The target was the [ribosomal protein bS18]-alanine N-acetyltransferase of Oscillospiraceae.

Target sequence: MNKKITVIPMERRHIKEVAQLEALCFSKPWSEQGLLSELVNGTAHFFVAQNEGETIGYIGMHIVCDEAYIANLAVHPGHRKKGVGRTLLHMAQGFALGMGAKFLSLEVRQSNQPAISLYRSEGFKTAGRRKGFYTQPKEDALILTLLFD

Starting minibinder sequence: MSFKNLSEEDKEKIREIYKEIFKLLNKIHEINADVASELSDILIEAFKKINSLEEAKELLEFFKEVLEKVEKESQ

Predicted starting complex, target first:
Amino acid sequence: MNKKITVIPMERRHIKEVAQLEALCFSKPWSEQGLLSELVNGTAHFFVAQNEGETIGYIGMHIVCDEAYIANLAVHPGHRKKGVGRTLLHMAQGFALGMGAKFLSLEVRQSNQPAISLYRSEGFKTAGRRKGFYTQPKEDALILTLLFD
Amino acid sequence: MSFKNLSEEDKEKIREIYKEIFKLLNKIHEINADVASELSDILIEAFKKINSLEEAKELLEFFKEVLEKVEKESQ
């Protein structure tokens, strides 16, 4: 059964589920407190993907002046390859563009081919590399950037 | 995309309108998730196309009308 994915702004009521997603998806997950701090951060724009009342993914972005940066993108392992990540990314791209950003940029583990494939299919291009950026395990990051102009 | 051709005042008004639209989307989602899903898809496309304050105001009014409708249907 194909279920509709709704992307809405993250609010306090979502924090517990987003923290659970973080723990499922990352070796160094953000805590509930860290996520709460982002909600009061004036440059932060976080969105959740909802399916039948369940939070199945989220994306976090910062917009400072005309620059946008993705902080995190996570999709529940049981809901991958169903367009959740692409839908979240489309909201972030659309909103960043609508807010006047010149580009949207991010770091990703160089081994994360599914995410890299998603970003490249959306027009992101390699802009650089950060050696040893990630830990547990240690790994380089690729910097991927989408130019709006 | 002609957003950058707008005055700084209009750009800021549009940004405030987008914040209001997101508040409405959350309220609608609490009432009717299917309607909110359709609106979320509409919003993603609208962000790419809006190039005037008038267009942003029209989108805001549309979201307000949808909220009123879903609130009445939930009674």
């Amino acid at each position: 059964m194909n279920k509709k994915i709704t992307v809405i702004p993250m609010e306090r009521r979502h924090i517990k589920e987003v923290a659970q997603l973080e723990a499922l998806c990352f070796s160094k997950p953000w805590s509930e407190q860290g996520l709460l701090s982002e909600l009061v951060n004036g440059t932060a724009h976080f969105f959740v993907a909802q399916n039948e009342g369940e939070t199945i993914g989220y994306i976090g972005m910062h917009i400072v002046c005309d620059e946008a940066y993705i902080a995190n993108l996570a999709v529940h392992p049981g809901h991958r390859k169903k367009g959740v990540g692409r839908t979240l990314l489309h909201m972030a791209q659309g909103f960043a563009l609508g807010m006047g950003a010149k580009f949207l940029s991010l770091e990703v583990r160089q081994s994360n081919q599914p995410a890299i494939s998603l970003y490249r299919s959306e027009g992101f291009k390699t802009a650089g590399r950060r050696k040893g950026f990630y830990t547990q395990p240690k790994e380089d990051a690729l910097i991927l950037t989408l130019l709006f102009d | 995309m002609s957003f950058k051709n707008l005055s700084e005042e209009d750009k800021e008004k549009i940004r405030e309108i987008y914040k209001e639209i997101f508040k409405l989307l959350n309220k609608i989602h609490e009432i009717n998730a299917d309607v909110a899903s359709e609106l979320s898809d509409i919003l993603i496309e609208a962000f790419k196309k809006i190039n005037s304050l008038e267009e942003a105001k029209e989108l805001l009014e549309f979201f307000k009308e949808v909220l009123e409708k879903v609130e009445k249907e939930s009674q």

All structures and binding changes were computed rather than measured, and reflect how a structure prediction model judged each variant's interface.

## Step 1: E38H + I44F

With E38H + I44F, predicted affinity was far lower, and the starting design remained the running best. In the binder's second helix, Ile44 had rested against target His90 and Met91, whereas Glu38 had no stable contact. The variant could not be placed reliably. A phenyl ring may have crowded the target helix, although the two substitutions were not separated.

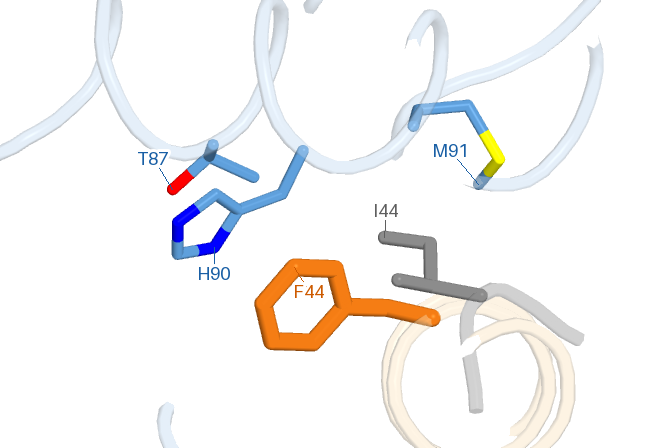
I44F beside target Thr87, His90 and Met91, with the old side chain in gray, the new one in orange and target residues in blue. In every panel, a dashed line is a polar contact in that particular model; the text goes by what most predictions agree on, which may be fewer bonds.

## Step 2: R15Q + N26R + K48F

The combination R15Q + N26R + K48F improved predicted binding and became the running best. In the binder's first helix, Gln15 stayed against target Met99 but lacked the arginine's hydrogen bond to that residue's backbone. Binder Arg26 replaced a hydrogen bond to target Glu11 with a salt bridge, despite the like charge of target Arg13 nearby. In the second helix, Lys48 had only grazed target Leu97, whereas Phe48 lay across Gln93, Gly94 and Leu97.

Elsewhere, binder Ser37 and Ser40 gained contacts with target Thr6, binder Phe3 shifted from target Met99 and Gly100 to Gly98, and binder Tyr18 left target Phe95. Both the charge pair and the aromatic packing plausibly contributed, but this step could not apportion the gain.

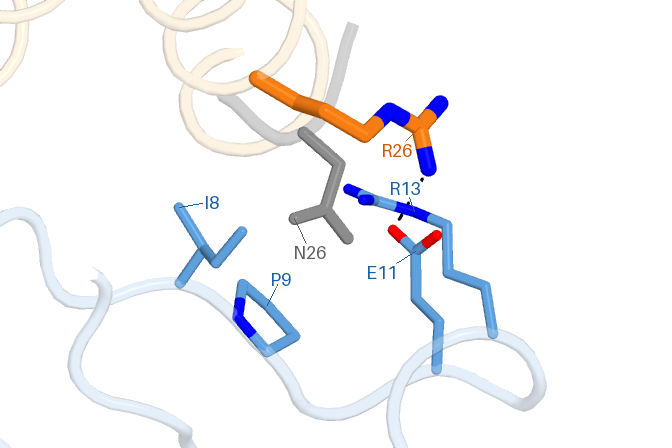
N26R with target Ile8, Pro9, Glu11 and Arg13.

## Step 3: L25Y + S40L + F47T

The calculation strongly disfavored L25Y + S40L + F47T, and the set was discarded. Binder Leu25 had contacted target Thr6 and Ile8, binder Ser40 had hydrogen-bonded to the backbone of target Val7, and binder Phe47 had covered target Met91, Gly94 and Phe95. No dependable arrangement emerged, so crowding at the first two positions and lost aromatic packing at the third remained conjectures.

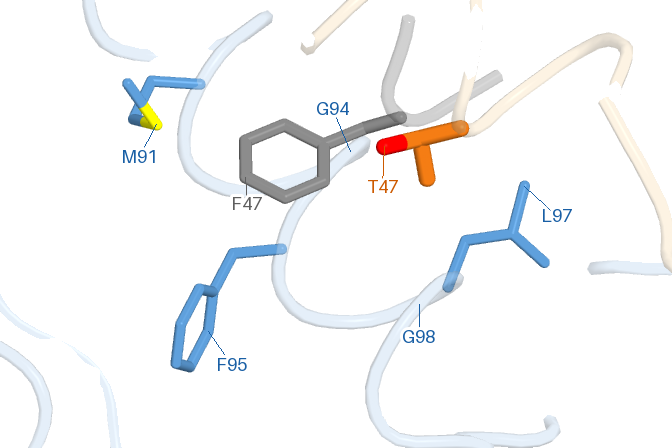
F47T near target Met91, Gly94 and Phe95.

## Step 4: H29Y

H29Y left predicted binding essentially unchanged and was not adopted. Like the histidine, this tyrosine in the first helix lay against target Thr6 and Gln50, and it added a hydrogen bond to the backbone of target Gly53. That bond brought no evident benefit, perhaps because it merely replaced bonds to water.

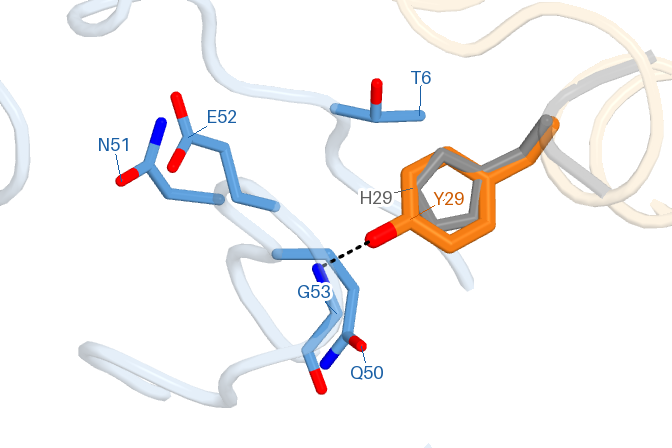
H29Y with target Thr6, Gln50 and Gly53.

## Step 5: L25F + I44L

The modelled interface deteriorated sharply with L25F + I44L, leaving the running best as it was. Binder Leu25 had fitted against target Thr6 and Ile8, and binder Ile44 against target His90 and Met91; the variant's position was too uncertain to assign contacts. Since both replacements were hydrophobic, side-chain shape probably mattered at one or both sites.

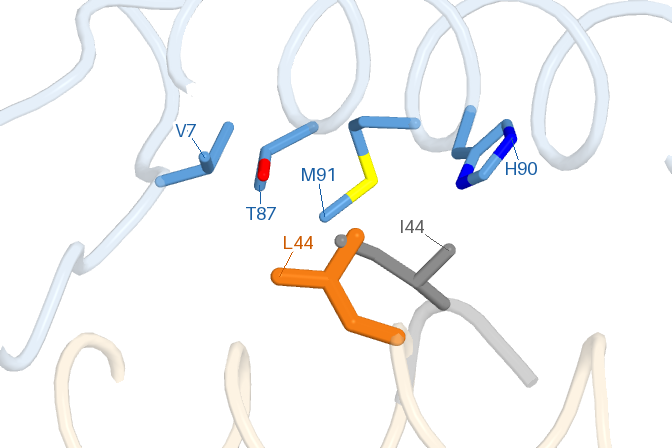
I44L among target Val7, Thr87, His90 and Met91.

## Step 6: R26Y + D34Q + F48E

R26Y + D34Q + F48E was predicted to destabilize the complex severely and was dropped. It removed the binder's charge partner for target Glu11 and put a carboxylate where a ring had covered target Gln93, Gly94 and Leu97. Binder Asp34 had only brushed target Lys4, making the other two changes likelier causes, though there was no trustworthy model of the complex to confirm this.

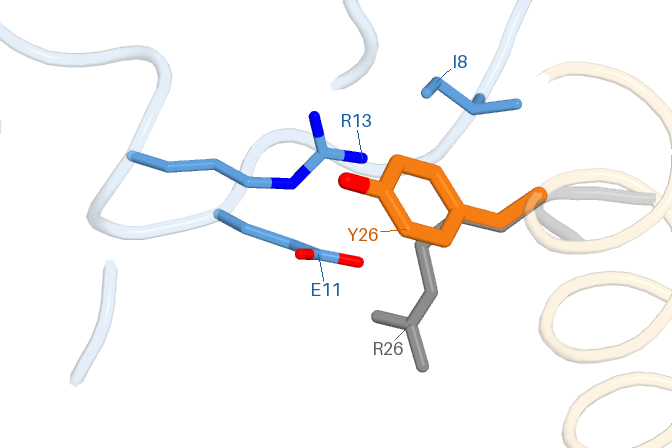
R26Y, laid onto the earlier design's pose, with target Ile8, Glu11 and Arg13.

## Step 7: F22Y

Predicted affinity was much lower after F22Y, so the phenylalanine was retained. From the binder's first helix, Phe22 had nestled among target Pro9, Phe47, Met91 and Phe95. One added hydroxyl left the binder without a well-defined placement, suggesting that this hydrophobic pocket lacked either the room or a hydrogen-bonding partner for it.

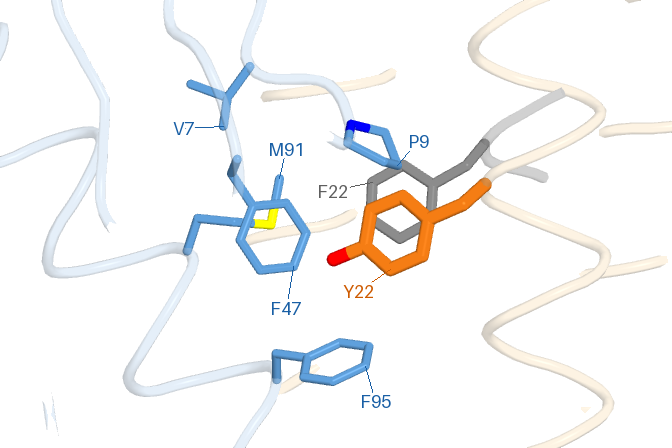
F22Y among target Val7, Pro9, Phe47, Met91 and Phe95.

## Step 8: F3Y + R26K + I44M

F3Y + R26K + I44M reduced predicted binding and was not carried forward. Tyr3, in the binder's N-terminal loop, added a hydrogen bond to the backbone of target Gly98. Binder Lys26 kept the salt bridge to target Glu11 while lying along Ile8 and Pro9, and binder Met44 reached target Thr87 as well as His90 and Met91. Binder Gln15 and Tyr18 also gained contacts, but binder Phe47 lost touch with target Met91. These mostly added contacts did not readily explain the decline.

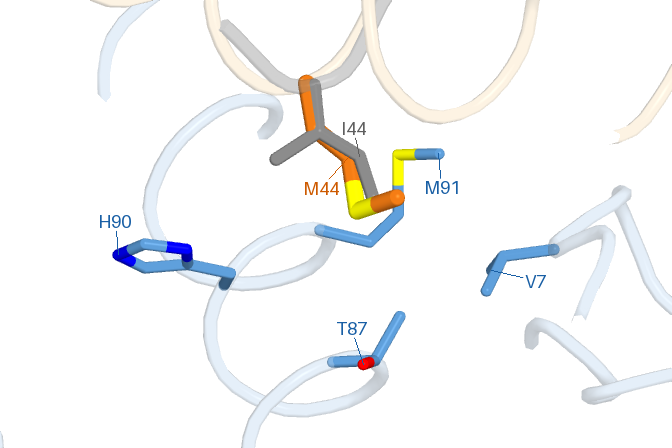
I44M with target Val7, Thr87, His90 and Met91.

## Step 9: E38Q

The calculation was largely indifferent to E38Q, and the running best kept its glutamate. Neither side chain at this position in the second helix made a lasting contact with the target, which probably explains why removing the charge mattered so little.

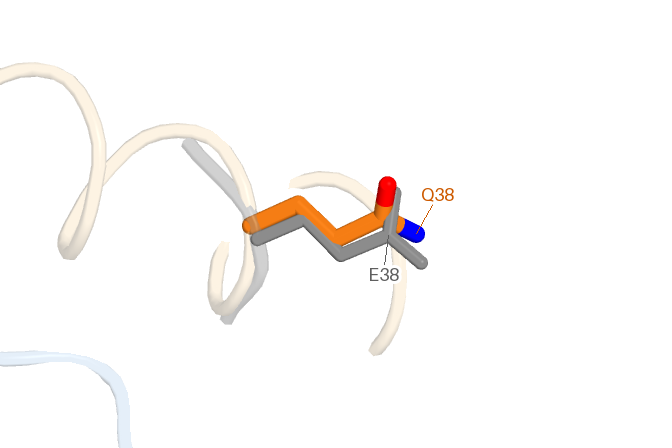
E38Q, with no target residue close enough to be drawn.

## Step 10: Q15M + I44M

For Q15M + I44M, predicted binding was greatly reduced, and neither substitution was kept. Binder Gln15 had leaned on target Met99, and binder Ile44 on target His90 and Met91, but the variant found no convincing orientation. Met44 had been compatible with a defined complex in step 8, so Met15 or the particular combination may have been responsible.

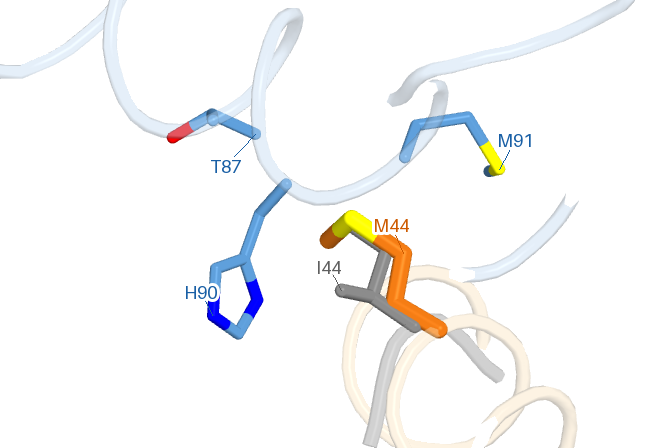
I44M beside target Thr87, His90 and Met91.

## Step 11: S37M

S37M was heavily disfavored by the calculation and was set aside. Ser37, in the binder's second helix, had hydrogen-bonded to the backbone of target Ile5. Methionine replaced that bond with packing, while preserving contact with target Lys4 and the backbone hydrogen bond to Thr6. Binder Phe3 and Tyr18 gained contacts with target Gly100 and Gly98, respectively, without compensating. A small polar residue appeared better suited to a site so close to the target's main chain.

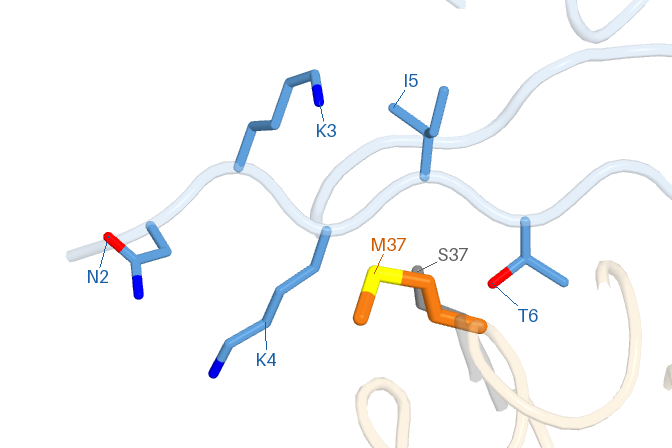
S37M alongside target Lys4, Ile5 and Thr6.

## Step 12: L25Q

L25Q gave a far lower predicted affinity, and leucine stayed in the running best. Where binder Leu25 had packed against target Thr6 and Ile8, glutamine only skimmed the strand from Thr6 to Ile8. Binder His29 also lost contact with target Gln50, as did binder Ser40 with target Thr6. The leucine's nonpolar surface probably helped seat this part of the binder.

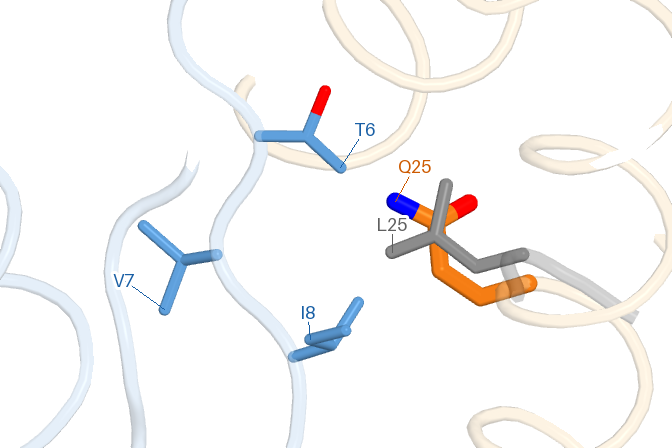
L25Q facing target Thr6, Val7 and Ile8.

## Step 13: S40V

The modelled interface deteriorated with S40V, which was not retained. The binder's valine touched target Thr6 and Val7 but could not reproduce the serine's hydrogen bond to the Val7 backbone. Binder Ser37 also lost its backbone hydrogen bond to target Thr6, while binder Asp34 settled against target Lys4. Added packing apparently did not repay the lost polar bonds along the strand.

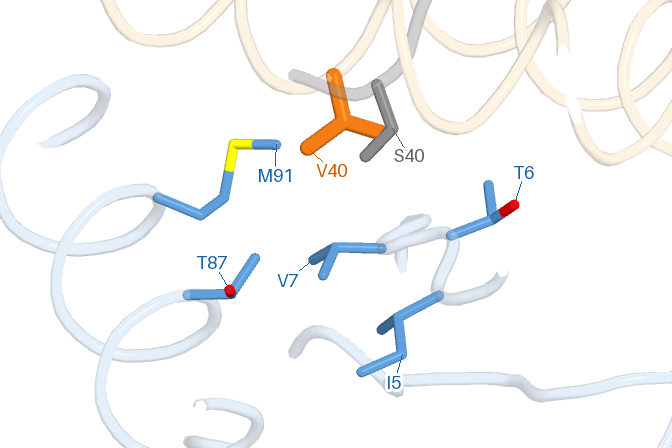
S40V near target Ile5, Thr6, Val7 and Met91.

## Step 14: S37D + I44W

Together, S37D + I44W were predicted to destabilize the complex greatly, and the running best stood. The pair introduced a charge where serine had bonded to the backbone of target Ile5, and a bulky indole where isoleucine had met target His90 and Met91. Either could have been disruptive, but the variant could not be positioned with confidence.

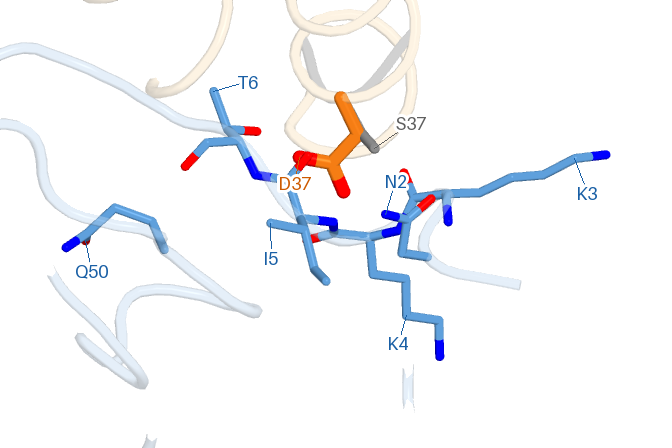
S37D, laid onto the earlier design's pose, with target Lys4, Ile5, Thr6 and Gln50.

## Step 15: F48L

Predicted binding fell steeply with F48L, so the binder kept Phe48. Its ring had spanned target Gln93, Gly94 and Leu97, whereas leucine scarcely reached the latter two. Glycine leaves an open patch on a helix, which a broad, flat side chain is probably better able to cover. This isolated change supported a contribution from Phe48 to the gain in step 2.

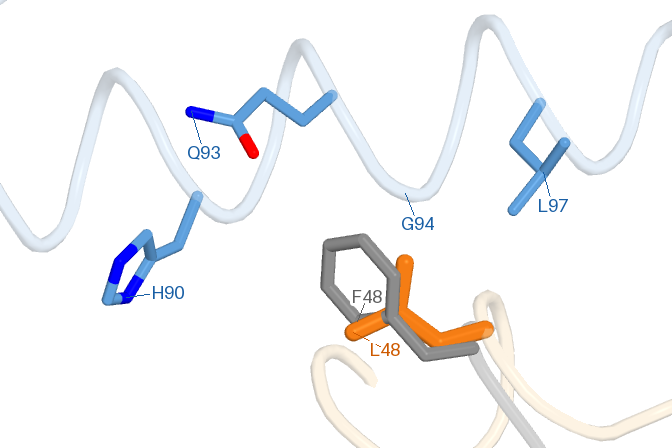
F48L opposite target His90, Gln93, Gly94 and Leu97.

## Step 16: H29D

Predicted affinity was higher with H29D, which joined the running best. The histidine had touched target Thr6 and Gln50; the shorter aspartate gave up Gln50 and hydrogen-bonded to Thr6 while still resting against it. Nearby, binder Ala36 met target Thr6 and binder Asp34 formed a salt bridge with target Lys4. A carboxylate is a good acceptor for a threonine hydroxyl, which may account for the gain. Binder Ser37 lost its hydrogen bond to target Ile5, suggesting that loss of this bond alone did not explain step 11.

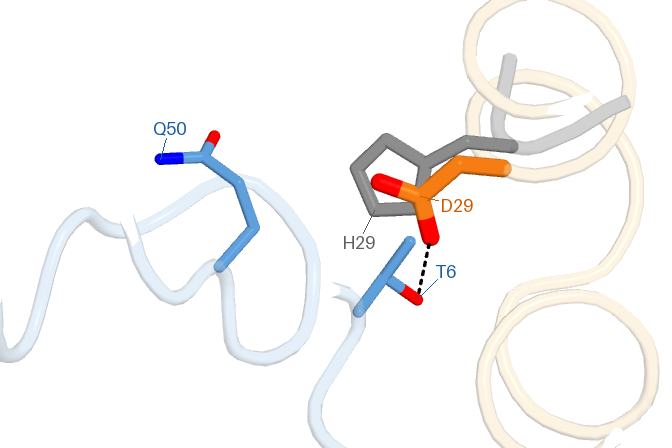
H29D with target Thr6 and Gln50.

## Step 17: L25S + A36L + S40W

L25S + A36L + S40W was strongly disfavored by the calculation and went no further. All three original binder residues had contacted target Thr6, with Leu25 also covering target Ile8 and Ser40 bonding to the backbone of target Val7. No reliable binding mode was obtained. Shrinking one side chain while enlarging two plausibly spoiled the fit to the strand.

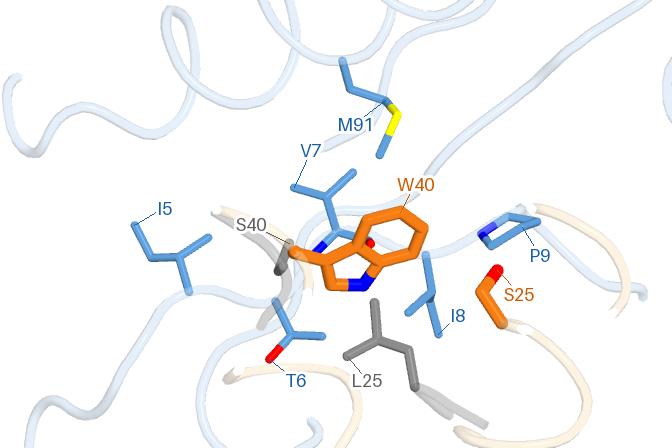
S40W and L25S around target Thr6, Val7, Ile8 and Met91.

## Step 18: A33Y + D34S

The modelled interface improved with A33Y + D34S, and both substitutions entered the running best. Early in the binder's second helix, Ala33 had hardly reached target Thr6 and Glu52. Tyr33 lay against the target loop at Glu52 and Gly53 and hydrogen-bonded to the Glu52 backbone. Binder Ser34 gave up the salt bridge to target Lys4, and binder Arg26 lost its packing against target Glu11 while keeping their charge pair. The new loop contacts may have outweighed these losses, although neither substitution was tested alone.

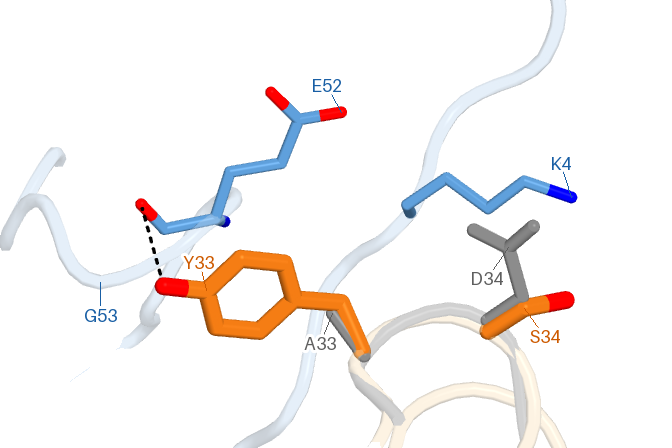
A33Y and D34S with target Lys4, Glu52 and Gly53.

## The resulting design

The best design overall carried R15Q + N26R + H29D + A33Y + D34S + K48F. Its predicted affinity was far higher than that of the starting design, and its interface was modelled with confidence.

Final sequence: MSFKNLSEEDKEKIQEIYKEIFKLLRKIDEINYSVASELSDILIEAFFKINSLEEAKELLEFFKEVLEKVEKESQ

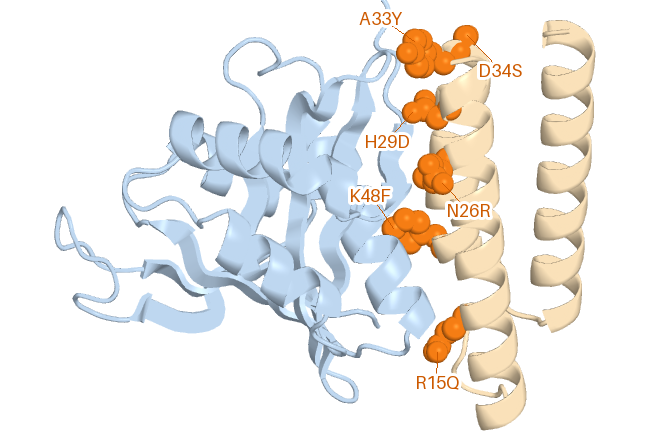
The whole final complex, with the target in pale blue, the binder in pale orange and side chains that differ from the start as orange spheres.

The predictions favored a closely fitted hydrophobic center. Single substitutions gave the clearest support for binder Phe22 in the pocket of target Pro9, Phe47, Met91 and Phe95, binder Leu25 against target Thr6 and Ile8, and binder Phe48 over target Gly94 and Leu97. Binder Ile44 and Phe47 completed this surface, although their replacements were only tested alongside other changes.

Along the target's N-terminal strand, the calculation preferred small polar binder residues: serine at positions 37 and 40, and aspartate at 29 to bond with target Thr6. At the rim, the favored combinations placed binder Arg26 by target Glu11, binder Tyr33 on the target's Glu52–Gly53 loop, and binder Gln15 on target Met99.

The predictions argued against a hydroxyl on the ring at binder position 22, a polar side chain at 25, a smaller aliphatic one at 48, and larger nonpolar ones at 37 or 40. Extra contacts alone did not ensure better predicted binding, and every gain left Phe22, Leu25 and both serines in place.